The surface covered by this binder belonged to a DUF6881 domain-containing protein from Pseudomonadota. It combined a long loop, a hydrophobic patch formed by strands and a neighbouring helix, and a scattering of charged, mostly acidic side chains. The binder was an antibody Fv. All structures and effects on binding described here were computed, and none was measured.

Target sequence: MRFLKVKWNHAHADEPHLIFQEVDGGSWETRKVELFKGGAVCGYASKAADVGDSILSDQPIPSIEAINASGEFDAEPITQEAFERVWVWAINAQGLQA

Starting binder: VH: QVQLVQSGAEVKKPGASVKVSCKASGYTFTDFLINWVRQATGQGLEWMGWMDPLDGSTGYAQKFQGRVTMTRNTSISTAYMELSSLRSEDTAVYYCARAVISWIIPNSPRKGVWGQGTTVTVSS VL: QSVLTQPPSVSAAPGQKVTISCSGSSSNIGSNGVYWYQQLPGTAPKLLIYSNRYRQSGIPDRFSGSKSGTSATLGITGLQTGDEADYYCGTRDDSGTYTFVFGGGTKLTVL

Predicted structure:
């Protein structure tokens, strides 16, 4: 398992600015959290459930070098603990808004 | 408009190779994986493999490993599938199909578009 | 033999509802998003449903998808004669090397 924090550099208010990803040894996304600028949850996804417009990738996740090549994204590795904090926060934030 | 346009029908002899092209338009070619699928007459769909236009990486179905090569030319937004050592059972319609969801741009238009198909006939 | 099992055919009258099942295993439907495709006679397949329940843009809401355990279902309400087609389910299979697998297809007849 590897864990990514991906910042998407754009000016659109209705698109996520941060994407957090859990990626397996085959490079497939297994969990995702998408946040708007300011930290509001756009959505989240796992193999068991998906909320908002967030859906697991149906493509293998590229290397960090490939992701960063265009300058449109700033990807970095993060710890499992950092990912889990965001995950727990996202699923509780969506439940509170329900 | 997201569109995949394939090359025309091919007639081949056993033992030959065929290379089918798939030209993409209406989206950023490198943001979405291309799948190749074939269908023999009166049969179901058979997945052959995927190719990622971003870096050229591939994953092939075991049945085709060693006979199939999937490539691209990003400057003309075109994917290719080449199948070698053709047999009569390779007679089929070959399709390219774009992945629905971009991992890079989560809210890109979600369109699982298929090419029109390329008929390949292998006969002696 | 298809890895995913679909009934070979289903039929119903115009205006009625039909469901098409797709049975798999924990390594495919149980773990991965399910896709549904419509193939009209003589045409390329068209995506209807992705990731279990999401309709592709332009697909009317009388088409629906769901998944429970290792089984997926395509529902079609308000049947029209233009719905007569072959329907395929598909998903990734994680057993051994990752592959994509299709069901054998279901022929829908609108009587």
């Amino acid at each position: 398992m590897r864990f990514l924090k991906v910042k998407w550099n754009h000016a659109h208010a209705d698109e996520p600015h941060l994407i957090f990803q859990e990626v397996d040894g085959g490079s497939w996304e297994t969990r995702k959290v998408e946040l708007f600028k300011g930290g509001a949850v756009c959505g989240y996804a796992s193999k068991a459930a998906d909320v908002g417009d967030s859906i697991l990738s149906d493509q293998p996740i590229p290397s960090i070098e490939a992701i960063n090549a265009s300058g449109e994204f700033d990807a970095e590795p993060i710890t499992q603990e950092a990912f889990e904090r965001v995950w727990v926060w996202a699923i509780n934030a969506q439940g509170l808004q329900a | 408009q997201v569109q995949l346009v394939q090359s025309g029908a091919e007639v081949k002899k056993p033992g030959a190779s065929v290379k089918v092209s798939c030209k993409a338009s209406g989206y950023t070619f490198t943001d979405f994986l291309i799948n190749w699928v074939r269908q023999a007459t009166g049969q179901g769909l058979e997945w052959m493999g995927w190719m990622d236009p971003l870096d050229g990486s591939t994953g092939y179905a075991q049945k085709f490993q060693g006979r199939v090569t999937m490539t691209r030319n990003t400057s003309i937004s075109t994917a290719y599938m080449e199948l070698s050592s053709l047999r009569s059972e390779d007679t089929a319609v070959y399709y390219c199909a774009r992945a629905v969801i971009s991992w890079i741009i989560p809210n890109s238009p979600r369109k699982g578009v298929w090419g029109q198909g390329t008929t390949v006939t292998v006969s002696s | 033999q298809s890895v995913l099992t679909q009934p070979p055919s289903v039929s119903a009258a115009p205006g009625q509802k039909v469901t098409i099942s797709c049975s798999g295993s924990s390594s495919n439907i149980g773990s991965n998003g399910v896709y549904w495709y419509q193939q009209l006679p003589g045409t390329a397949p068209k995506l209807l449903i992705y990731s279990n329940r999401y309709r592709q843009s332009g697909i009317p809401d009388r088409f629906s998808g769901s998944k429970s355990g290792t089984s997926a279902t395509l529902g079609i309400t308000g049947l029209q004669t233009g719905d007569e087609a072959d329907y395929y389910c598909g998903t990734r299979d994680d057993s051994g090397t990752y592959t994509f697998v299709f069901g054998g297809g279901t022929k829908l007849t609108v009587l």

Numbering runs sequentially along each chain. Binder residues are marked heavy or light, and all others belong to the target.

In the starting model, heavy Leu33, Trp50 and Leu54 lay along target Gln59, Pro60 and Pro62, while CDR-H3 held the loop at Asp58 and reached across Trp8, Ile19, Ile67 and Phe73. The light chain covered Trp28, Lys47, Asp50 and Ile55. Each mutant was compared with the parent sequence, meaning the best design up to that point.

Light N32E weakened predicted binding. The asparagine in CDR-L1 had no stable partner, whereas glutamate formed a salt bridge with Lys47. That apparent gain did not explain the decline, a reminder that a new charge pair need not be a net benefit.

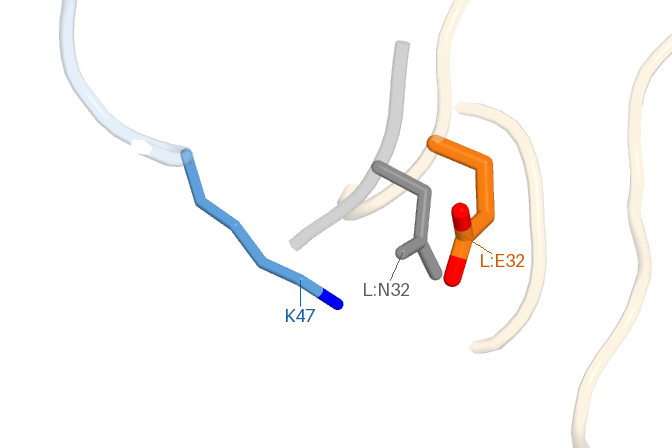
Light N32E beside target Lys47, with the old side chain gray, the new one orange and target residues blue. Only one of the repeated predictions is pictured each time, with dashes for its possible hydrogen bonds; the discussion ignores those that don't recur across predictions.

Heavy R110S modified CDR-H3, and modelled affinity fell. Arginine had hydrogen-bonded to the Asp53 backbone and rested against Ile55, and serine did neither. Backbone bonds from heavy Val100 and Ile101 to target Asp58 also disappeared, suggesting that the long side chain helped seat the loop.

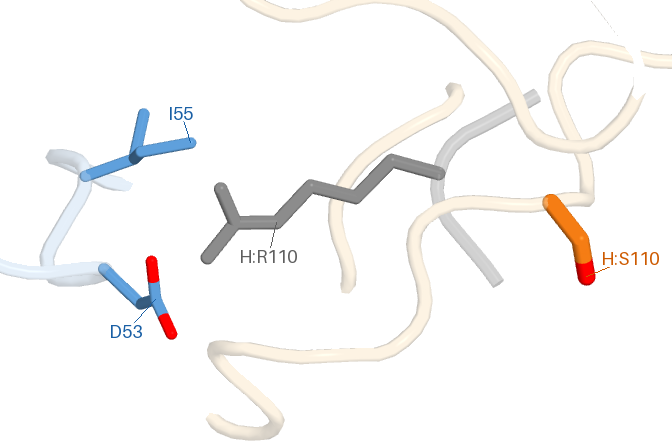
Heavy R110S with target Asp53 and Ile55.

Our model estimated that heavy F32N with heavy S102F greatly diminished binding. The original residues, in CDR-H1 and CDR-H3, had only grazed Gln59, and the mutant could not be placed reliably. Such faint contacts did not account for so large a loss.

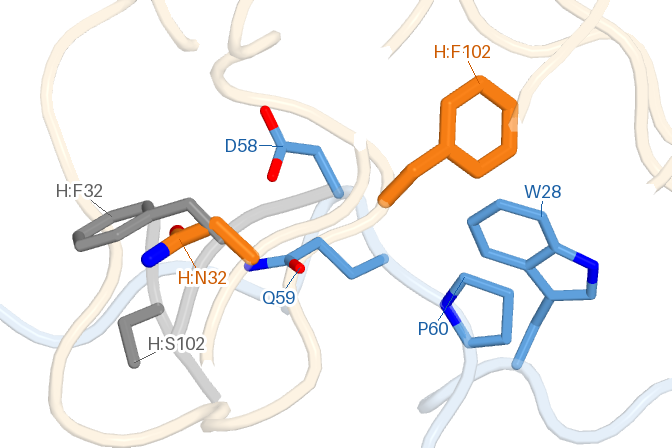
Heavy F32N and S102F laid onto the parent pose, near target Trp28, Asp58, Gln59 and Pro60.

Light R92T sharply weakened predicted binding. This CDR-L3 arginine had leaned on Trp28 while sitting near the like charge of Lys47. Threonine removed that charge but left no dependable pose, so the cause remained uncertain.

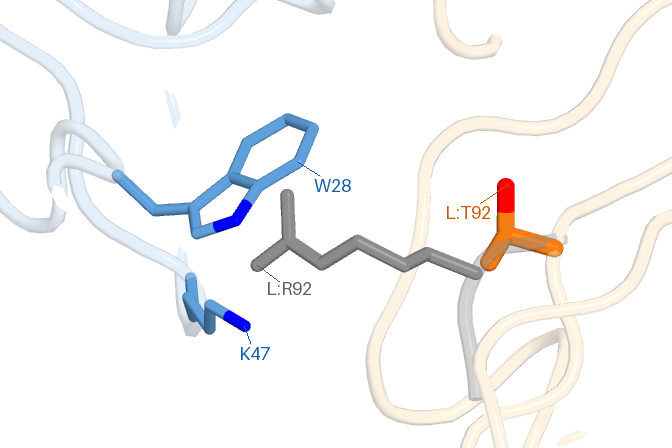
Light R92T with target Trp28 and Lys47.

With heavy W103H, heavy I104Y and light R92F together, computed affinity fell steeply. Heavy Trp103 had covered Pro62 and Ile67, heavy Ile104 had met Phe73, and light Arg92 had touched Trp28. No trustworthy complex emerged. More polar side chains may have suited the hydrophobic patch poorly, but the three effects could not be separated.

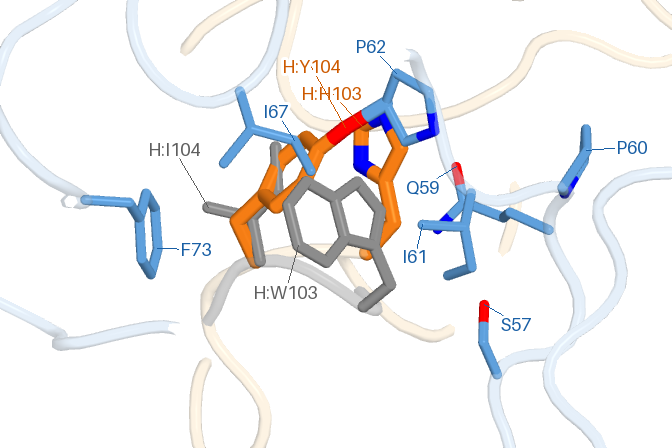
Heavy W103H and I104Y near target Pro62, Ile67 and Phe73.

The model estimated that heavy L54T with heavy W103L greatly diminished binding. Both original side chains had pressed against Pro62, the tryptophan also against Ile67. Shrinking both plausibly removed nonpolar cover, although the mutant's pose was too uncertain to confirm this.

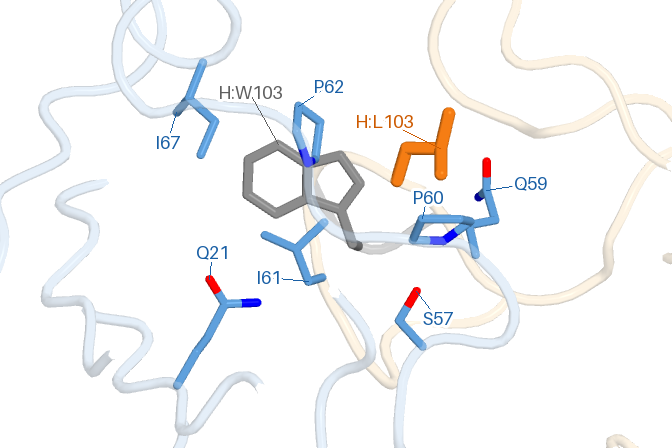
Heavy W103L laid onto the parent pose, near target Gln59, Pro62 and Ile67.

Heavy N107R improved predicted binding. In CDR-H3, asparagine had hydrogen-bonded to Glu15, while arginine lay against Trp8 and bonded to His12. Its reach, along with new packing elsewhere on Ala66 and Phe73, may have outweighed lost backbone bonds to Asp58 and Gln59. This mutant became the parent sequence.

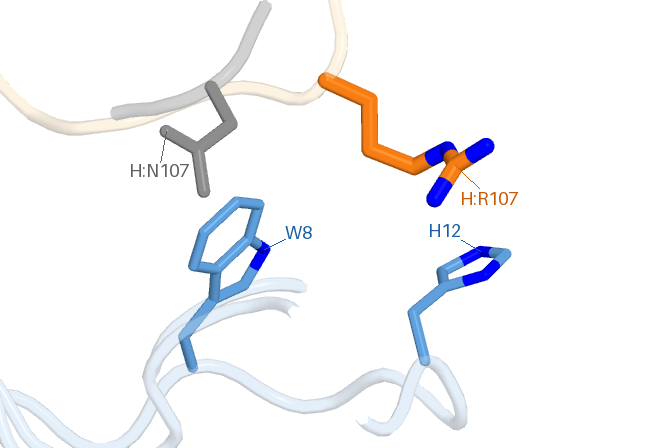
Heavy N107R with target Trp8 and His12, the old binder laid onto the new pose.

Light Y54S altered CDR-L2, and expected affinity fell. Tyrosine had hydrogen-bonded to Asp50 and packed against both Asp50 and Ile55. Serine kept a hydroxyl but apparently lacked the reach, and the neighbouring light Arg53 lost its salt bridge to Asp50.

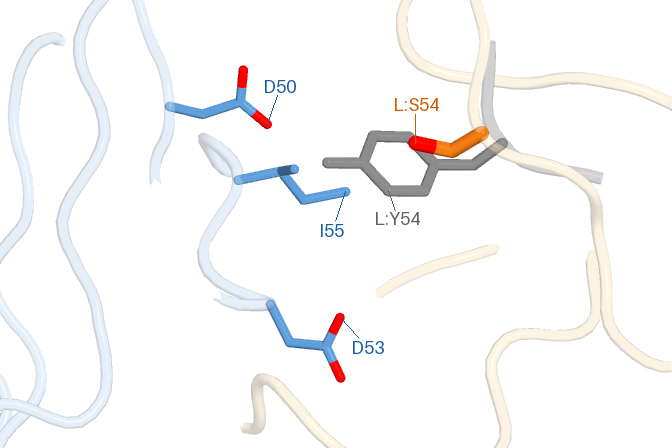
Light Y54S with target Asp50, Asp53 and Ile55.

By the model's estimate, heavy W103V, heavy I104Y and light R92V greatly diminished binding. In the parent, the two heavy residues had spanned Val6, Ile19, Pro62, Ile67 and Phe73, and light Arg92 had met Trp28. The mutant had no convincing pose. A poorer hydrophobic fit was plausible, but no single change could be blamed.

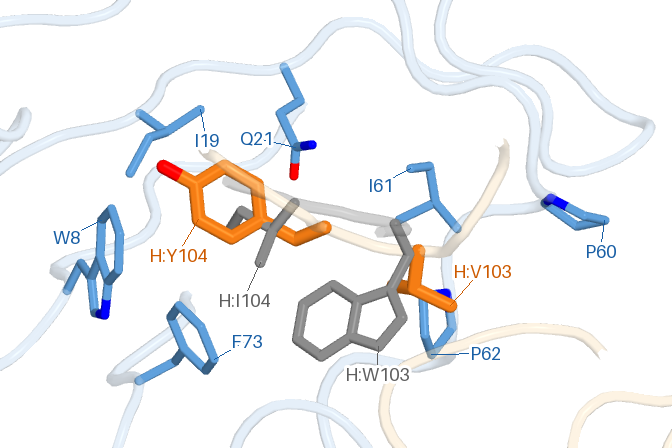
Heavy W103V and I104Y laid onto the parent pose, near target Trp8, Ile19, Pro62 and Phe73.

Heavy D31N, heavy I105S and light Y98R together improved predicted binding. Heavy Asn31 removed a negative charge near Glu72. Heavy Ser105 traded packing against Trp8 and Glu34 for hydrogen bonds to Lys32 and the Ile55 backbone, while light Arg98 gave up the tyrosine's contact with Trp28. Less repulsion and better polar pairing, including new CDR-H3 backbone bonds to Glu15, could each have contributed. All three changes were carried forward.

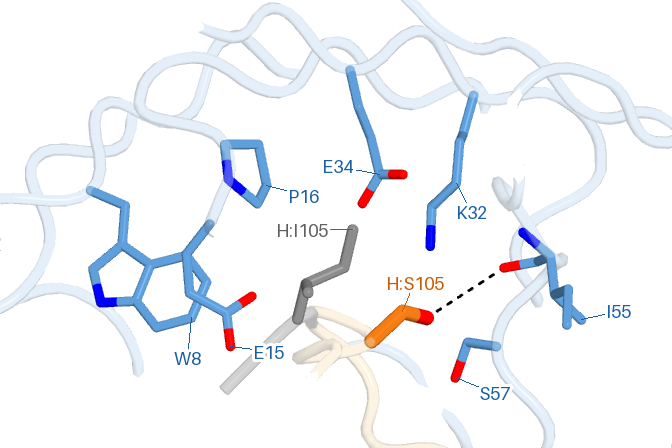
Heavy I105S among target Trp8, Lys32, Glu34 and Ile55.

Heavy D55W modified CDR-H2, and modelled affinity dropped. Aspartate had made no lasting contact, and tryptophan reached Ala66. However, heavy Leu54 lost Ala66, heavy Trp103 lost Phe73, and heavy Ser105 lost its bond to Lys32. The bulky ring seemed to gain its contact at the expense of others.

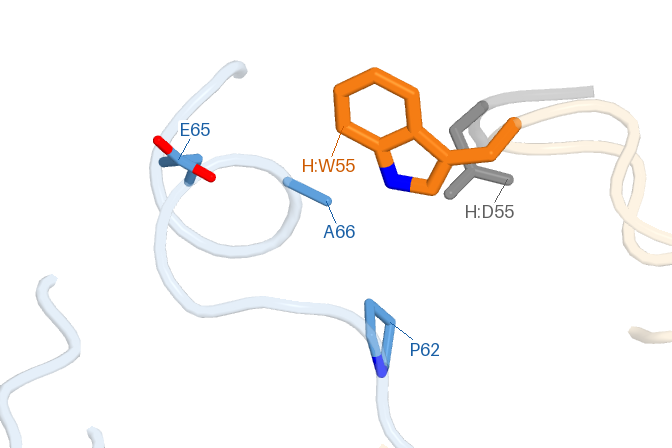
Heavy D55W with target Pro62, Glu65 and Ala66.

Our model estimated that heavy I101F, heavy R107Y and light Y35N severely diminished binding. Heavy Ile101 had packed against Ile55 and Asp58, and light Tyr35 had bonded to Asp58. Heavy Arg107 had by then formed a salt bridge with Glu34 and bonds to Glu15 and Ser54. The changes probably disturbed this network, but no reliable pose showed how.

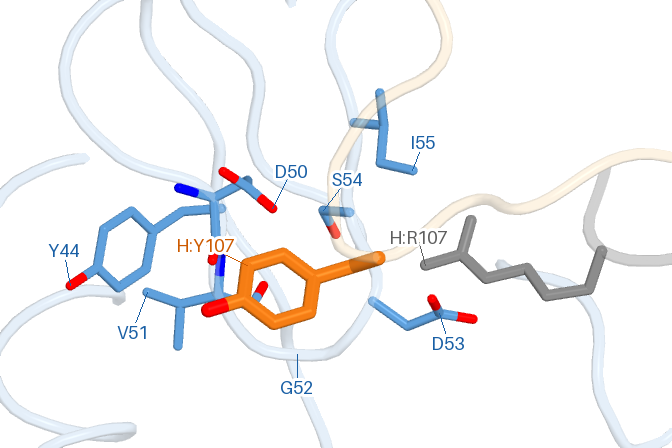
Heavy R107Y laid onto the parent pose, near target Asp53, Ser54 and Ile55.

Heavy I104L, light S51L and light R92Y greatly weakened predicted binding. Yet heavy Leu104 kept Trp8, Ile19 and Phe73 and added Val6 and a backbone bond to Lys32. Light Leu51 still met Ile55, and light Tyr92 kept Trp28 and added Asp58. Apart from light Arg98 approaching the like charge of Lys47, the contacts offered little explanation.

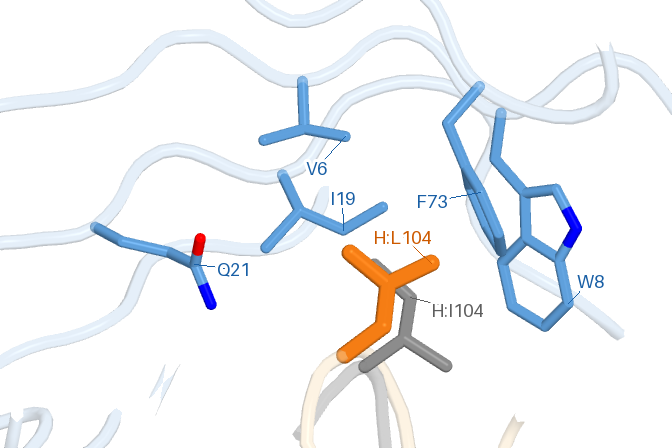
Heavy I104L among target Val6, Trp8, Ile19 and Phe73.

Heavy L33A altered CDR-H1, and computed affinity rose greatly. Alanine kept both the packing and the backbone bond that leucine had made with Gln59. Heavy Ser102 gained backbone bonds to Ser57 and Asp58, although light Tyr35 lost its bond to Asp58. The smaller side chain may have let the target loop settle more comfortably. The change entered the parent sequence.

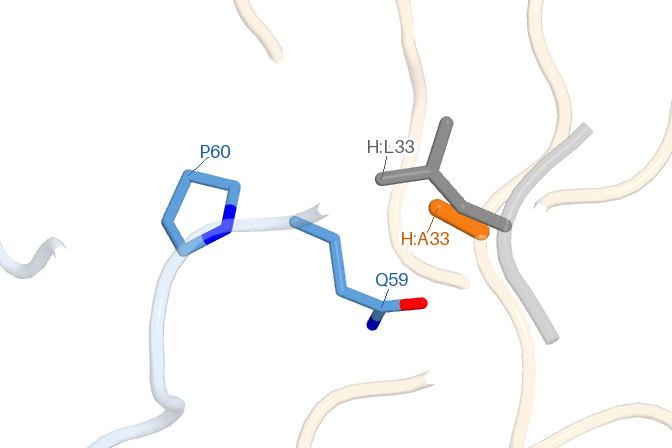
Heavy L33A with target Gln59 and Pro60.

The model estimated that heavy D52V with heavy P106S boosted binding. In CDR-H2, valine packed against Pro60 and Pro62, which aspartate had only brushed. In CDR-H3, serine exchanged proline's contact with Trp8 for hydrogen bonds to Lys32, Glu34 and the Ile55 backbone. Each seemed a better chemical match for its surroundings, though neither was tested alone. Both were kept.

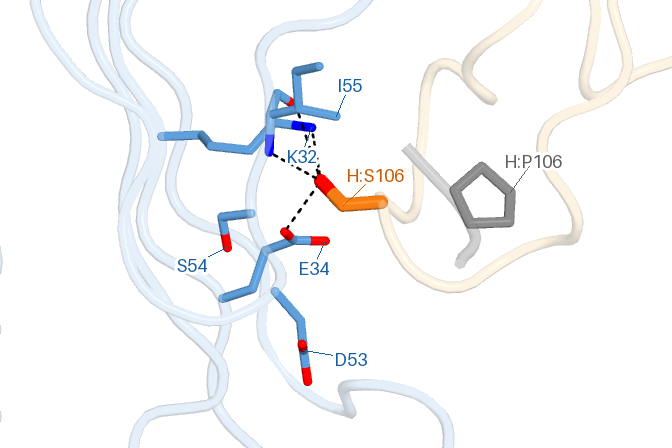
Heavy P106S with target Lys32, Glu34 and Ile55, the old binder laid onto the new pose.

Heavy W103V weakened predicted binding. Valine still touched Gln59 and Pro62, but lost tryptophan's packing against Ile61, Ile67 and Phe73 and its backbone bond to Gln21. This isolated change suggested that the site needed a large ring system, consistent with the earlier combinations that replaced it.

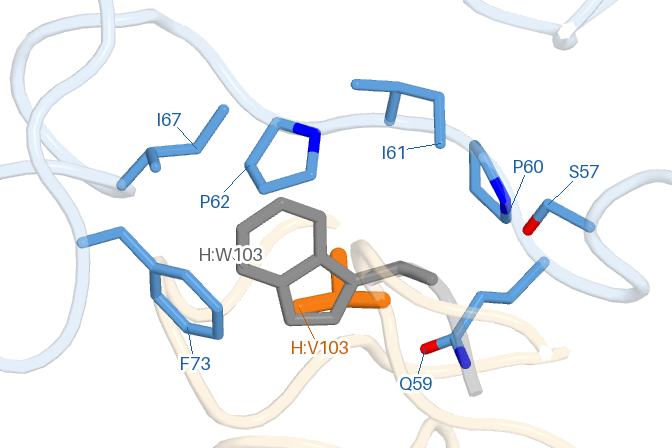
Heavy W103V among target Gln59, Ile61, Pro62, Ile67 and Phe73.

With heavy I104V and heavy S106F, expected affinity fell sharply. Valine retained Trp8 and Ile19 but no longer reached Val6 or Phe73. Phenylalanine packed against Trp8 and Phe73 in place of serine's hydrogen-bond network. Either loss could have mattered.

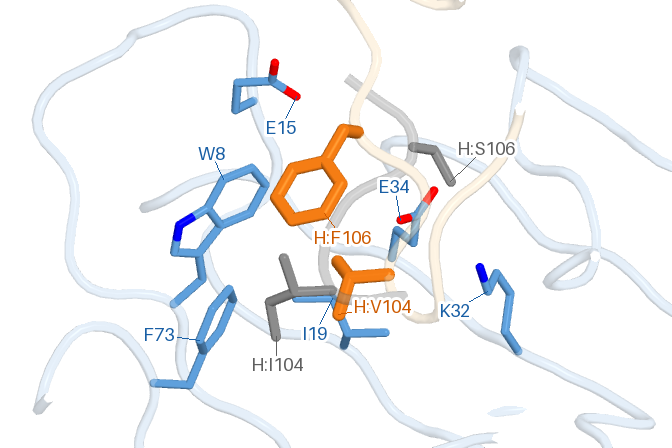
Heavy I104V and S106F near target Trp8, Ile19, Lys32, Glu34 and Phe73, the old binder laid onto the new pose.

Our model estimated that light R92S left binding about the same. Serine lost the Trp28 contact and the unfavourable proximity to Lys47, but light Arg98 took over both while losing its salt bridge to Asp24. This exchange might explain the contrast with light R92T, although both the replacement and the background differed. The parent sequence was retained.

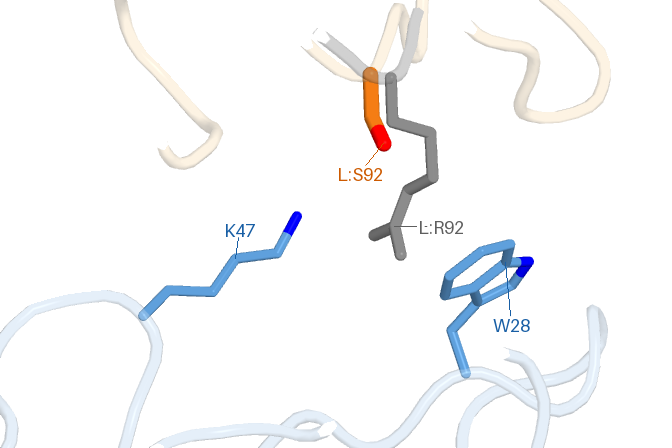
Light R92S with target Trp28 and Lys47.

The best design overall carried heavy D31N, L33A, D52V, I105S, P106S and N107R, plus light Y98R. Its interface was modelled with confidence, and its predicted binding was far better than that of the start.

Final binder: VH: QVQLVQSGAEVKKPGASVKVSCKASGYTFTNFAINWVRQATGQGLEWMGWMVPLDGSTGYAQKFQGRVTMTRNTSISTAYMELSSLRSEDTAVYYCARAVISWISSRSPRKGVWGQGTTVTVSS VL: QSVLTQPPSVSAAPGQKVTISCSGSSSNIGSNGVYWYQQLPGTAPKLLIYSNRYRQSGIPDRFSGSKSGTSATLGITGLQTGDEADYYCGTRDDSGTRTFVFGGGTKLTVL

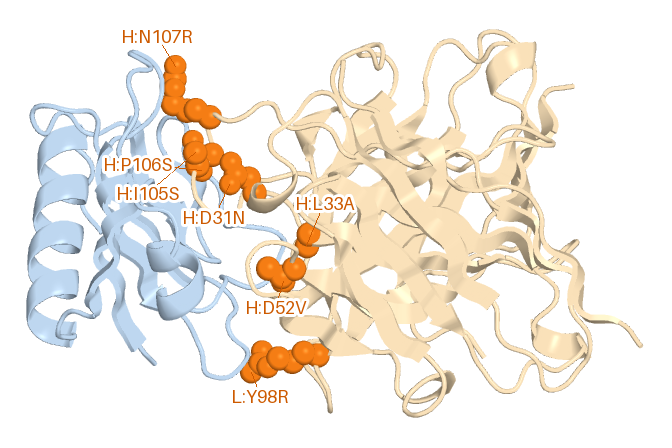
The whole final complex, with the target pale blue, the binder pale orange and side chains that differ from the start as orange spheres.

The predictions favoured a hydrophobic centre with polar partners around it. Heavy Trp103 supplied a large ring for Ile61, Pro62, Ile67 and Phe73, and heavy Ile104 a branched aliphatic side chain for Val6, Trp8 and Ile19. Along Gln59 to Pro62, they favoured a small residue at heavy 33 and, as part of a pair of changes, a nonpolar one at heavy 52. Small hydrogen-bonding residues at heavy 105 and 106, facing Glu15, Lys32 and Glu34, and a neutral heavy 31 were likewise supported only in combinations. Around Asp50, Asp53 and Ile55, the preference was for long side chains able both to pack and to bond, namely heavy Arg107, heavy Arg110 and light Tyr54.

The predictions argued against shrinking heavy 103, heavy 110 or light 54, placing tryptophan at heavy 55, or adding glutamate at light 32. Replacing light Arg92 brought no predicted gain and sometimes accompanied a large loss.